Client: What surface of the target does the binder cover?

Consultant: A mostly helical face of ribosomal RNA large subunit methyltransferase H from Lachnospira eligens, with a hydrophobic patch bordered by charged side chains. The structures and binding effects we discuss are predicted by computer, not measured at the bench.

Client: Here are the starting sequences.

Target: MRITVVCVGKIKEKFYTQAVDEYSKRLSRYCKLDIVELPDEKTPDNASDVVNEQIKNKEGERILSAIKDDAYVCALAIEGKMLDSVELSEKIDRLGIDGTSNITFVIGGSLGLADAVLKRADYKLSFSKMTFPHQLMRVILLEQIYRAYRIMKNEPYHK

Minibinder: QDEDEDEEGLSSEEIQAVMKELNKEIKELEKNSKDKEYKKIAEYLLAMLAKLQQASLRSDEEDDDDLEAMLILIKFMRSFLKHVRSR

Modelled complex:
Amino acid sequence: MRITVVCVGKIKEKFYTQAVDEYSKRLSRYCKLDIVELPDEKTPDNASDVVNEQIKNKEGERILSAIKDDAYVCALAIEGKMLDSVELSEKIDRLGIDGTSNITFVIGGSLGLADAVLKRADYKLSFSKMTFPHQLMRVILLEQIYRAYRIMKNEPYHK
Amino acid sequence: QDEDEDEEGLSSEEIQAVMKELNKEIKELEKNSKDKEYKKIAEYLLAMLAKLQQASLRSDEEDDDDLEAMLILIKFMRSFLKHVRSR
Repeated sequence: MRITVVCVGKIKEKFYTQAVDEYSKRLSRYCKLDIVELPDEKTPDNASDVVNEQIKNKEGERILSAIKDDAYVCALAIEGKMLDSVELSEKIDRLGIDGTSNITFVIGGSLGLADAVLKRADYKLSFSKMTFPHQLMRVILLEQIYRAYRIMKNEPYHK
Repeated sequence: QDEDEDEEGLSSEEIQAVMKELNKEIKELEKNSKDKEYKKIAEYLLAMLAKLQQASLRSDEEDDDDLEAMLILIKFMRSFLKHVRSR
């Protein structure tokens, strides 16, 4: 199973980089993890809705170009379905059983995801109704994928 | 020390004690920080800590994998606190 994380923006802080590296190292036992970091657009503080939509669409074009045609795409969106860790684990496992070889998770920039990205997505996932910094969302996602594989491993030898 | 029990250097009881200390420090940061992003990071870390503590209470036997998850969280919290203090 290949897990691809497509994300917008660069990590700037060491504590984020260290957390990403820790989960990535541990995930290497379970899957082939690829993290694709895409450039963000500058977001002016007083940008209009039209300008914000243009920014999202430009970031969205970069995201869509990074997604493989045959990928199962899971977009991280506040309006997505909230899954607990067991439900997420079951979903990843079932996708693998059904012949999915590439799951691509998508994290937008500070303005979120363009409609075109949401339309491409096969599934919309939410971890919280709260807005988190997009760099923190990268850490949150990797921790949840790691936990999902931990749950899968524990089930075969559990008990 | 470089024994197997010193992988990360902590036993289960030591991990719980460290998590309790970090919980106090992160709560203080959440309360007192003027930085909006630091507050959100602190909120996430406190939520994760609470989840791991609940999982620990439901199990009579420590799973090495649960301890690994706790150690990863501890490392993140320490690195974050070090960053905040250096500012």

How do they meet?

Consultant: The binder's third helix runs past the target's Tyr16, Pro133, Leu136 and Glu143. Its fourth helix spans the target's Phe15, Ala19, Glu22, Arg26 and Arg150. Edits always refer to binder residues, and each round is built on and compared with the current lead, initially this design.

Client: What does Ala69Asp + Phe76Val do in the first round?

Consultant: It ranks far lower, and no reliable complex is predicted. In the fourth helix, Phe76 rests against the target's Phe15, Tyr16, Ala19 and Val139, which valine is probably too short to span. Ala69 has no lasting contact, but aspartate adds a charge there, so either edit could be responsible.

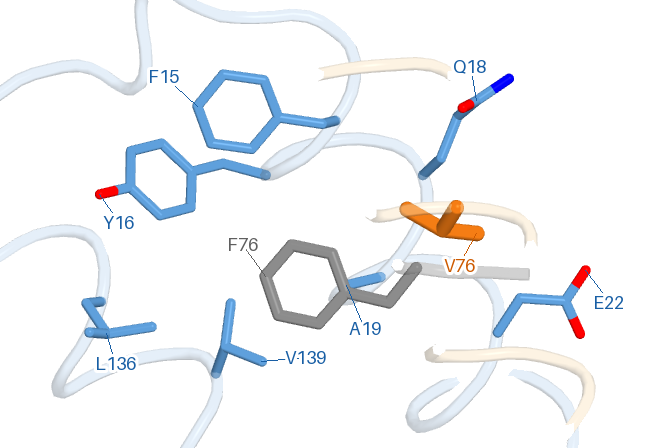
Phe76Val overlaid on the earlier pose, with the old side chain gray, the new one orange, and target residues including Phe15, Tyr16, Ala19 and Val139 blue. Throughout, dashed lines are the polar contacts of just the one model drawn; the discussion ignores those that don't recur across predictions.

Client: And Tyr44Ala + Asp63Glu + Phe80Ile?

Consultant: Far lower, with no dependable pose. Tyr44 in the third helix covers the target's Leu136 and Ile140, Phe80 in the fourth meets its Phe15, and Asp63 in a loop only grazes its Arg150 and Asn154. Removing two rings plausibly costs hydrophobic contact, though the edits cannot be separated.

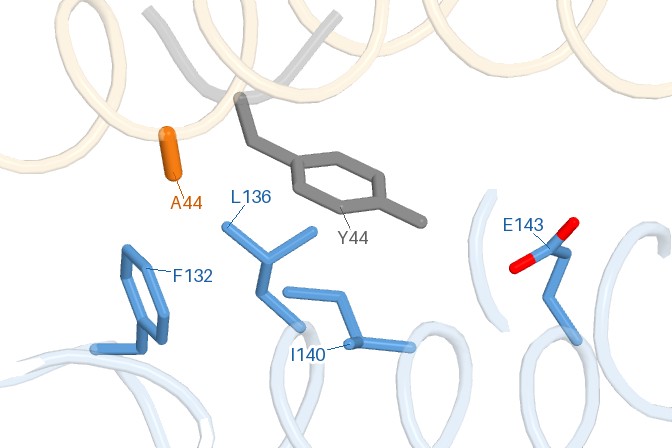
Tyr44Ala near the target's Phe132, Leu136, Ile140 and Glu143.

Client: How does Glu8Gln + Ile72Thr fare?

Consultant: The pair ranks far lower, and the binder's placement becomes uncertain. Glu8 in the first helix has no stable partner here, whereas Ile72 in the fourth lies against the target's Glu22, Tyr23 and Arg26. Threonine is smaller and more polar, so it may fit their ring and carbon stems poorly.

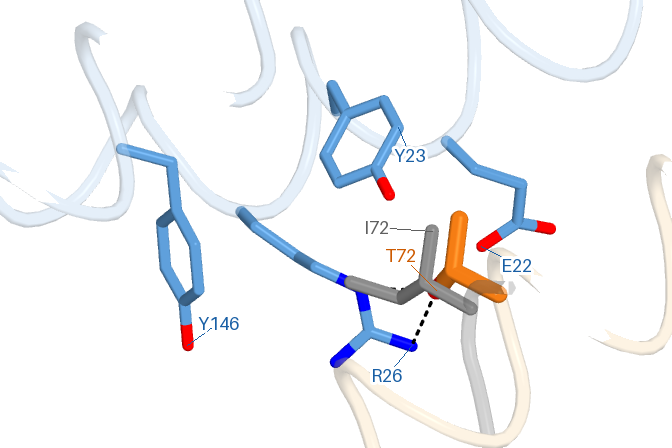
Ile72Thr beside the target's Glu22, Tyr23, Arg26 and Tyr146.

Client: What about Ala69Asp alone?

Consultant: That ranks far lower, with no trustworthy pose. Ala69 has no steady contact to lose, so the contacts don't explain it. Perhaps there is little room, or aspartate sits badly beside the binder's acidic Asp65 and Glu68. This edit could account for the first round by itself.

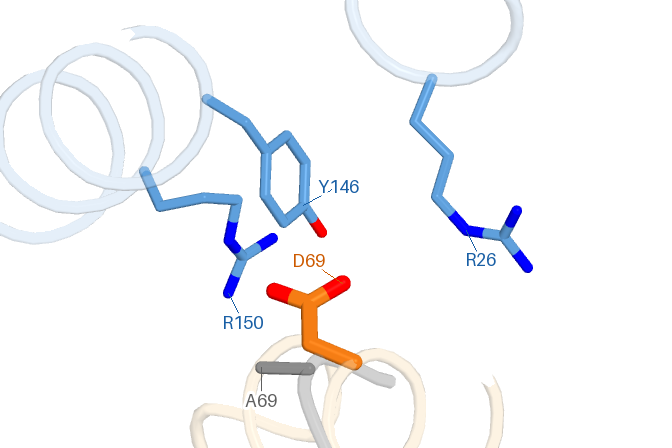
Ala69Asp overlaid on the earlier pose, near the target's Arg26, Tyr146 and Arg150.

Client: Where does Lys24Ala + Lys51Arg land?

Consultant: It ranks higher and becomes the current lead. Neither lysine holds a steady target contact, nor does Ala24 in the second helix. Arg51 in the third, however, forms a salt bridge with the target's Glu143 and lies along its Arg147. Arginine's broad, flat tip can stack against another arginine despite the like charge. That may explain the gain, although Ala24 could help by favoring a helix.

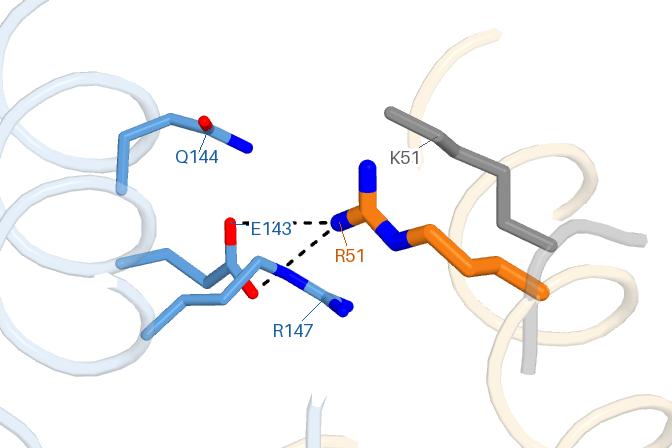
Lys51Arg with the target's Glu143, Gln144 and Arg147.

Client: With those carried forward, what does Ala55Arg + Glu68Gln + Phe80Met give?

Consultant: A far lower rank and no convincing complex. Glu68 in the fourth helix makes a salt bridge to the target's Arg26 and a hydrogen bond to its Tyr146, and neutral glutamine cannot keep that charge pairing. Arg55 replaces a noncontacting third-helix alanine, bringing positive charge near the target's Arg147, while Met80 removes a ring from its Phe15. Any could contribute.

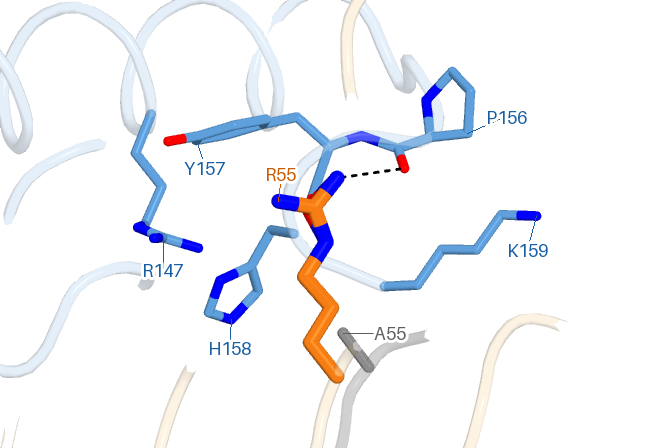
Ala55Arg near the target's Arg147, Pro156, Tyr157 and Lys159.

Client: Next is Gln16Ile + Lys40Met + Ile41Val.

Consultant: This ranks higher, and all three edits join the current lead. In the third helix, Met40 gives up lysine's hydrogen bond to the target's Thr131 backbone but stays against its Phe132 and Pro133. Val41 keeps the target's Phe15 and Tyr16 and adds Leu136. The binder's position 16, in the second helix, has no steady contact either way.

Elsewhere, the binder's Glu37 settles against the target's Tyr16 and its Ile72 reaches Tyr146, while its Glu43 and Phe76 lose the target's Met130 and Leu136, respectively. An uncharged side chain plausibly suits the nonpolar patch by position 40, but no edit earns the credit alone.

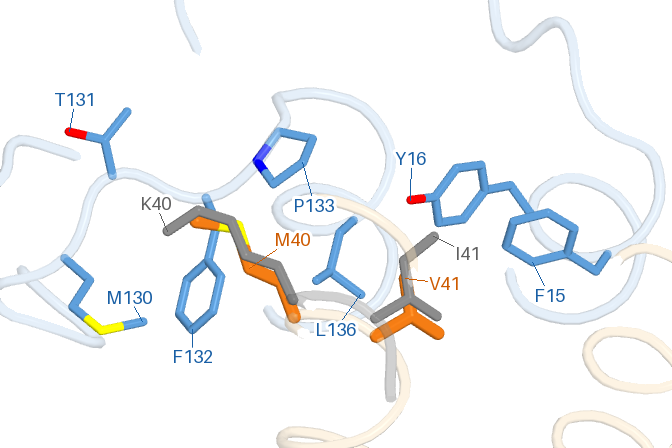
Lys40Met + Ile41Val among the target's Phe15, Tyr16, Thr131, Phe132, Pro133 and Leu136.

Client: What does Phe76Val do by itself?

Consultant: The design ranks far lower and has no reliable pose. Phe76 in the current lead bridges the target's Phe15, Ala19 and Val139. Valine is also hydrophobic, so the likely problem is its short reach, perhaps compounded by its weaker preference for helices.

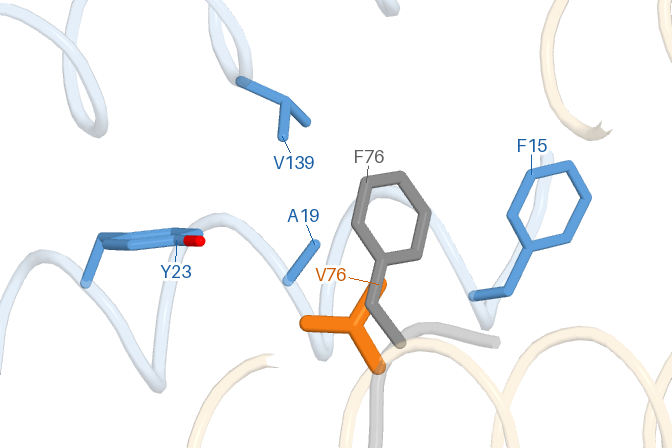
Phe76Val facing the target's Phe15, Ala19, Tyr23 and Val139.

Client: And Ile26Ala + Leu52Ala + Phe76Val?

Consultant: It ranks far lower, though this time there is a pose to inspect. Val76 retains only the target's Ala19, losing Phe15 and Val139, which supports the argument about reach. Ala52 in the third helix loses leucine's faint touch on the target's Arg147, and the binder's position 26 in the second stays out of contact. The binder's Lys75 also loses its salt bridge to the target's Glu22. New contacts from the binder's Ala55 and Asp65, to the target's Tyr157 and Arg29 respectively, evidently don't compensate.

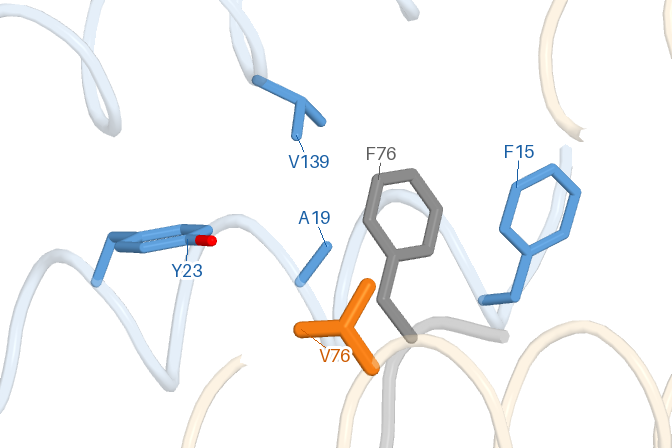
Phe76Val with the target's Phe15, Ala19, Tyr23 and Val139 around it.

Client: How about Ile72Leu + Phe80Asn?

Consultant: That round ranks far lower, leaving the docking unresolved. Ile72 now touches the target's Glu22, Tyr23, Arg26 and Tyr146, and leucine offers the same bulk with different branching. Asparagine puts a small polar group where Phe80 meets the target's Phe15. That is the larger chemical change, but leucine's share is unknown.

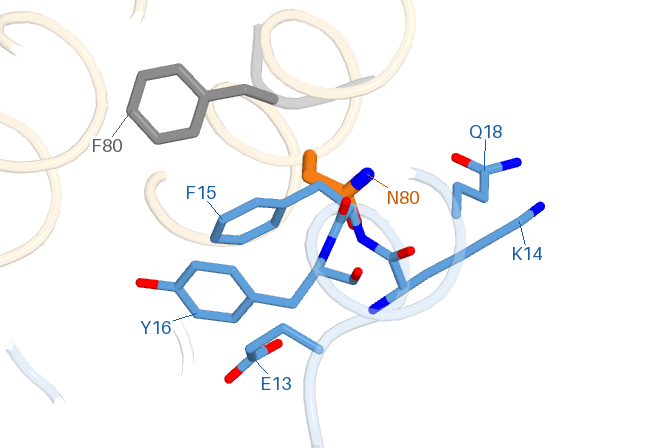
Phe80Asn overlaid on the earlier pose, near the target's Glu13, Lys14 and Phe15.

Client: What comes of Glu37Asp + Val41Asp + Ile72His?

Consultant: The rank is far lower, and no pose is credible. Glu37 in the third helix hydrogen-bonds to the target's Tyr16 and touches its Pro133, and aspartate may fall short. Asp41 would bury a charge among the target's Phe15, Tyr16 and Leu136, which is usually costly. His72 puts a polar ring in isoleucine's hydrophobic seat. Each is a plausible cause.

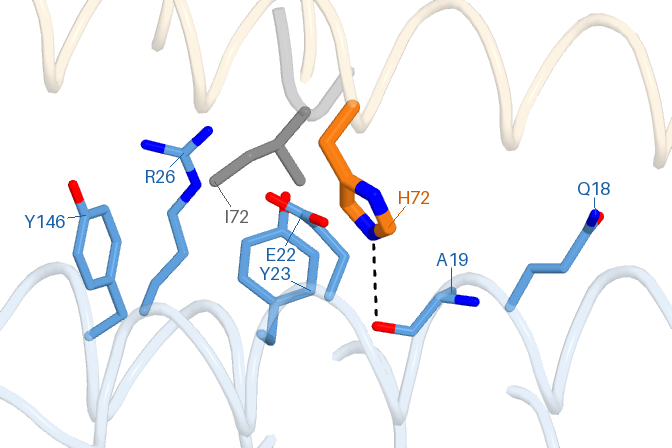
Ile72His among the target's Glu22, Tyr23, Arg26 and Tyr146.

Client: And Phe76Met + Phe80Trp?

Consultant: These rank far lower, without a settled pose. Both phenylalanines touch the target's Phe15. Methionine is flexible and lacks a flat face, while tryptophan is bulkier, so the result suggests that this patch needs a particular shape as well as hydrophobicity.

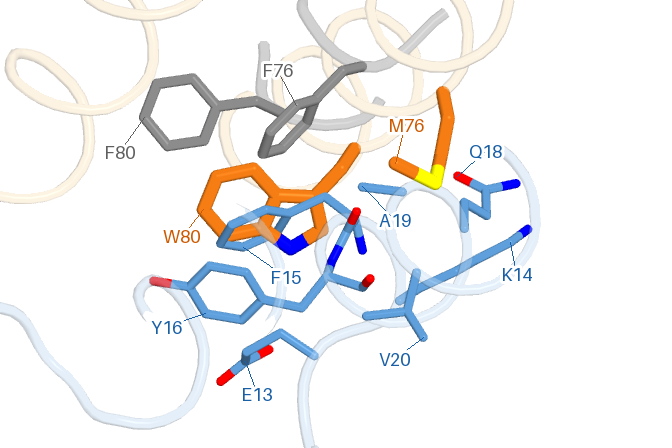
Phe76Met + Phe80Trp overlaid on the earlier pose, by the target's Phe15, Tyr16 and Ala19.

Client: Where does Glu37Leu + Ala69Trp come out?

Consultant: Far below the current lead, with the binder's position in doubt. Leucine cannot make Glu37's hydrogen bond to the target's Tyr16. Ala69 in this lead just brushes the target's Tyr146 and Arg150, and tryptophan may crowd them. Limited room would fit the aspartate result too, though tryptophan is not tested alone.

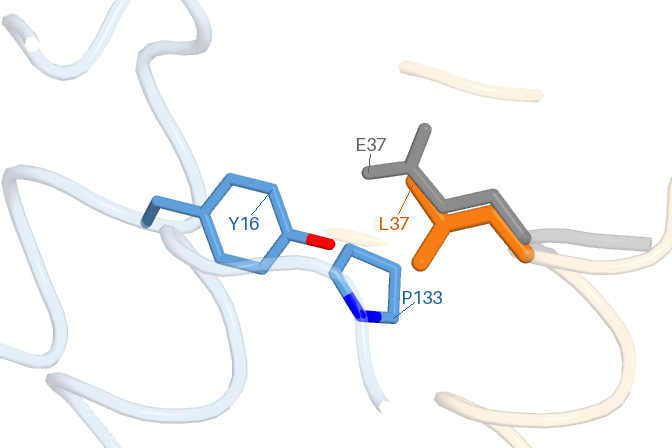
Glu37Leu overlaid on the earlier pose, beside the target's Tyr16 and Pro133.

Client: What about Glu5Leu + Glu37Tyr + His83Gln?

Consultant: It ranks far lower. Tyr37 keeps the hydrogen bond to the target's Tyr16 and the contact with its Pro133. Gln83 in the fourth helix stays against the target's Phe15 and adds a hydrogen bond to its Glu13. Position 5 in the first helix makes no steady contact. The binder's Phe76 gains the target's Tyr16, but its Val41 loses that residue and its Ile72 loses Tyr146. These shifts don't clearly explain so large a drop.

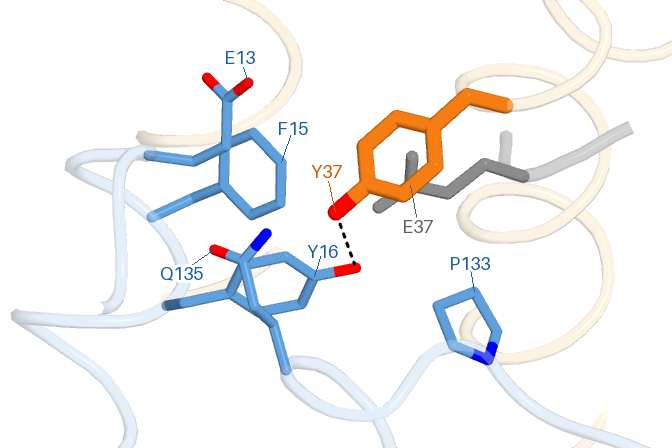
Glu37Tyr near the target's Phe15, Tyr16, Pro133 and Gln135.

Client: How does Met48Leu do?

Consultant: It ranks higher and is kept in the current lead. Both side chains lie against the target's Glu143 from the third helix, so the contacts alone don't explain the gain. Leucine is less flexible and may fill the space more neatly, with less motion to give up.

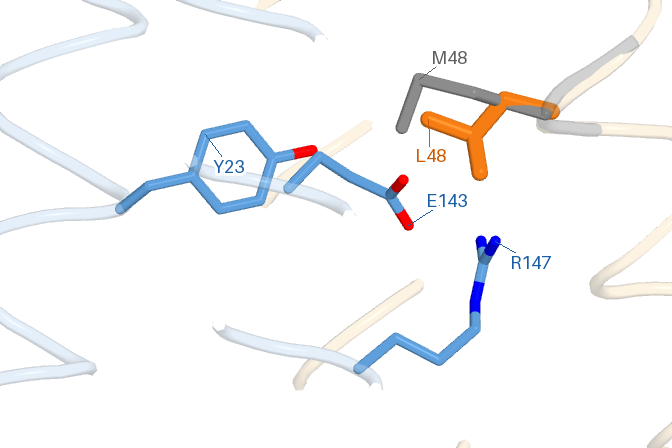
Met48Leu beside the target's Tyr23, Glu143 and Arg147.

Client: Then Gln1Ser + Phe76Val?

Consultant: The result ranks far lower, with no dependable arrangement. Gln1 at the binder's tip has no steady target contact. Losing Phe76's reach to the target's Phe15 and Val139 is the likelier cause, given valine's result alone.

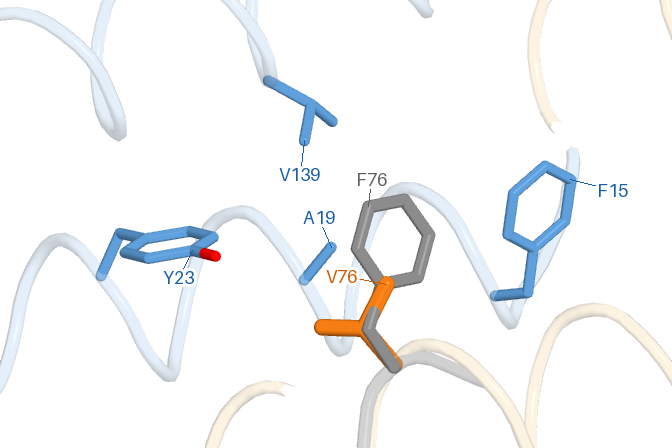
Phe76Val opposite the target's Phe15, Ala19, Tyr23 and Val139.

Client: And Glu7Ile + Leu29Val + Asp63Thr?

Consultant: That ranks about level, so the current lead stays. The binder's positions 7 and 29, in the first and second helices, have no stable target contacts before or after. Thr63 loses only aspartate's glancing touch on the target's Asn154. These peripheral changes appear tolerated together.

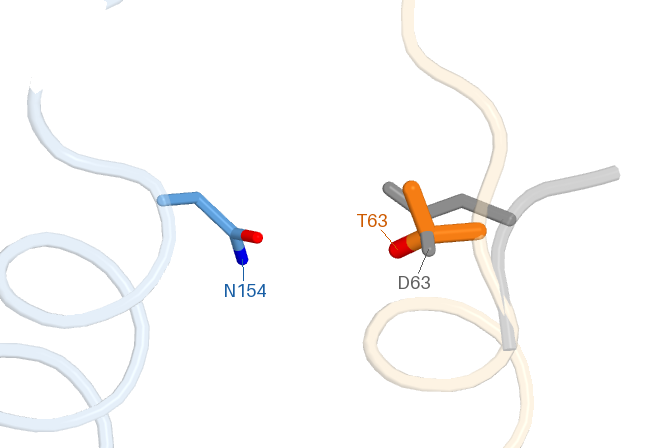
Asp63Thr near the target's Asn154.

Client: Which design is best overall?

Consultant: The one from the Met48Leu round, carrying Gln16Ile + Lys24Ala + Lys40Met + Ile41Val + Met48Leu + Lys51Arg. It ranks far higher than the start, and its interface is confidently predicted.

Its sequence is: QDEDEDEEGLSSEEIIAVMKELNAEIKELEKNSKDKEYKMVAEYLLALLARLQQASLRSDEEDDDDLEAMLILIKFMRSFLKHVRSR

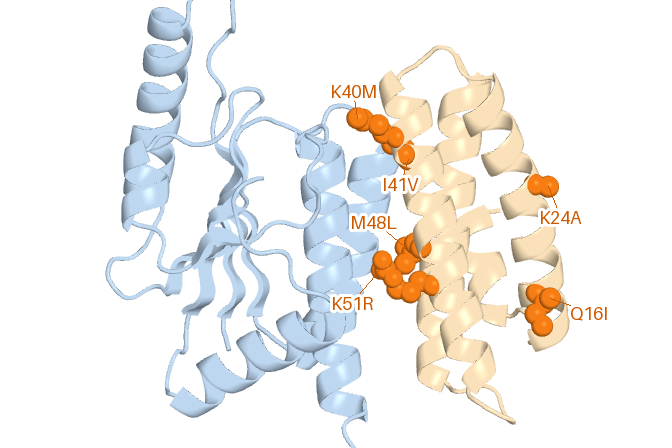
The final complex, with the target pale blue, the binder pale orange and the side chains that differ from the start as orange spheres.

Client: So what does this target want from a binder?

Consultant: The predictions favor well-fitted hydrophobic side chains around the target's Phe15, Tyr16 and Leu136. The binder's Phe76 has the clearest support, with Val41, Tyr44 and Phe80 nearby and Ile72 against the target's Tyr23, though their evidence comes from combined edits. Leucine is preferred to methionine at binder position 48, and Met40 suits the target's Phe132 and Pro133.

Around that core, the models favor the binder's Glu37 for the target's Tyr16, Lys75 for its Glu22, and Asp65 and Glu68 for the basic patch of its Arg26, Arg29 and Arg150. The binder's Arg51 stays against the target's Arg147, although its salt bridge to Glu143 is absent from the final model.

The predictions argue most directly against valine at binder position 76 and aspartate at 69. More tentatively, keep position 69 small, and avoid charge at 41, polar side chains at 72, and losing the rings at 44 and 80 or the negative charge at 68.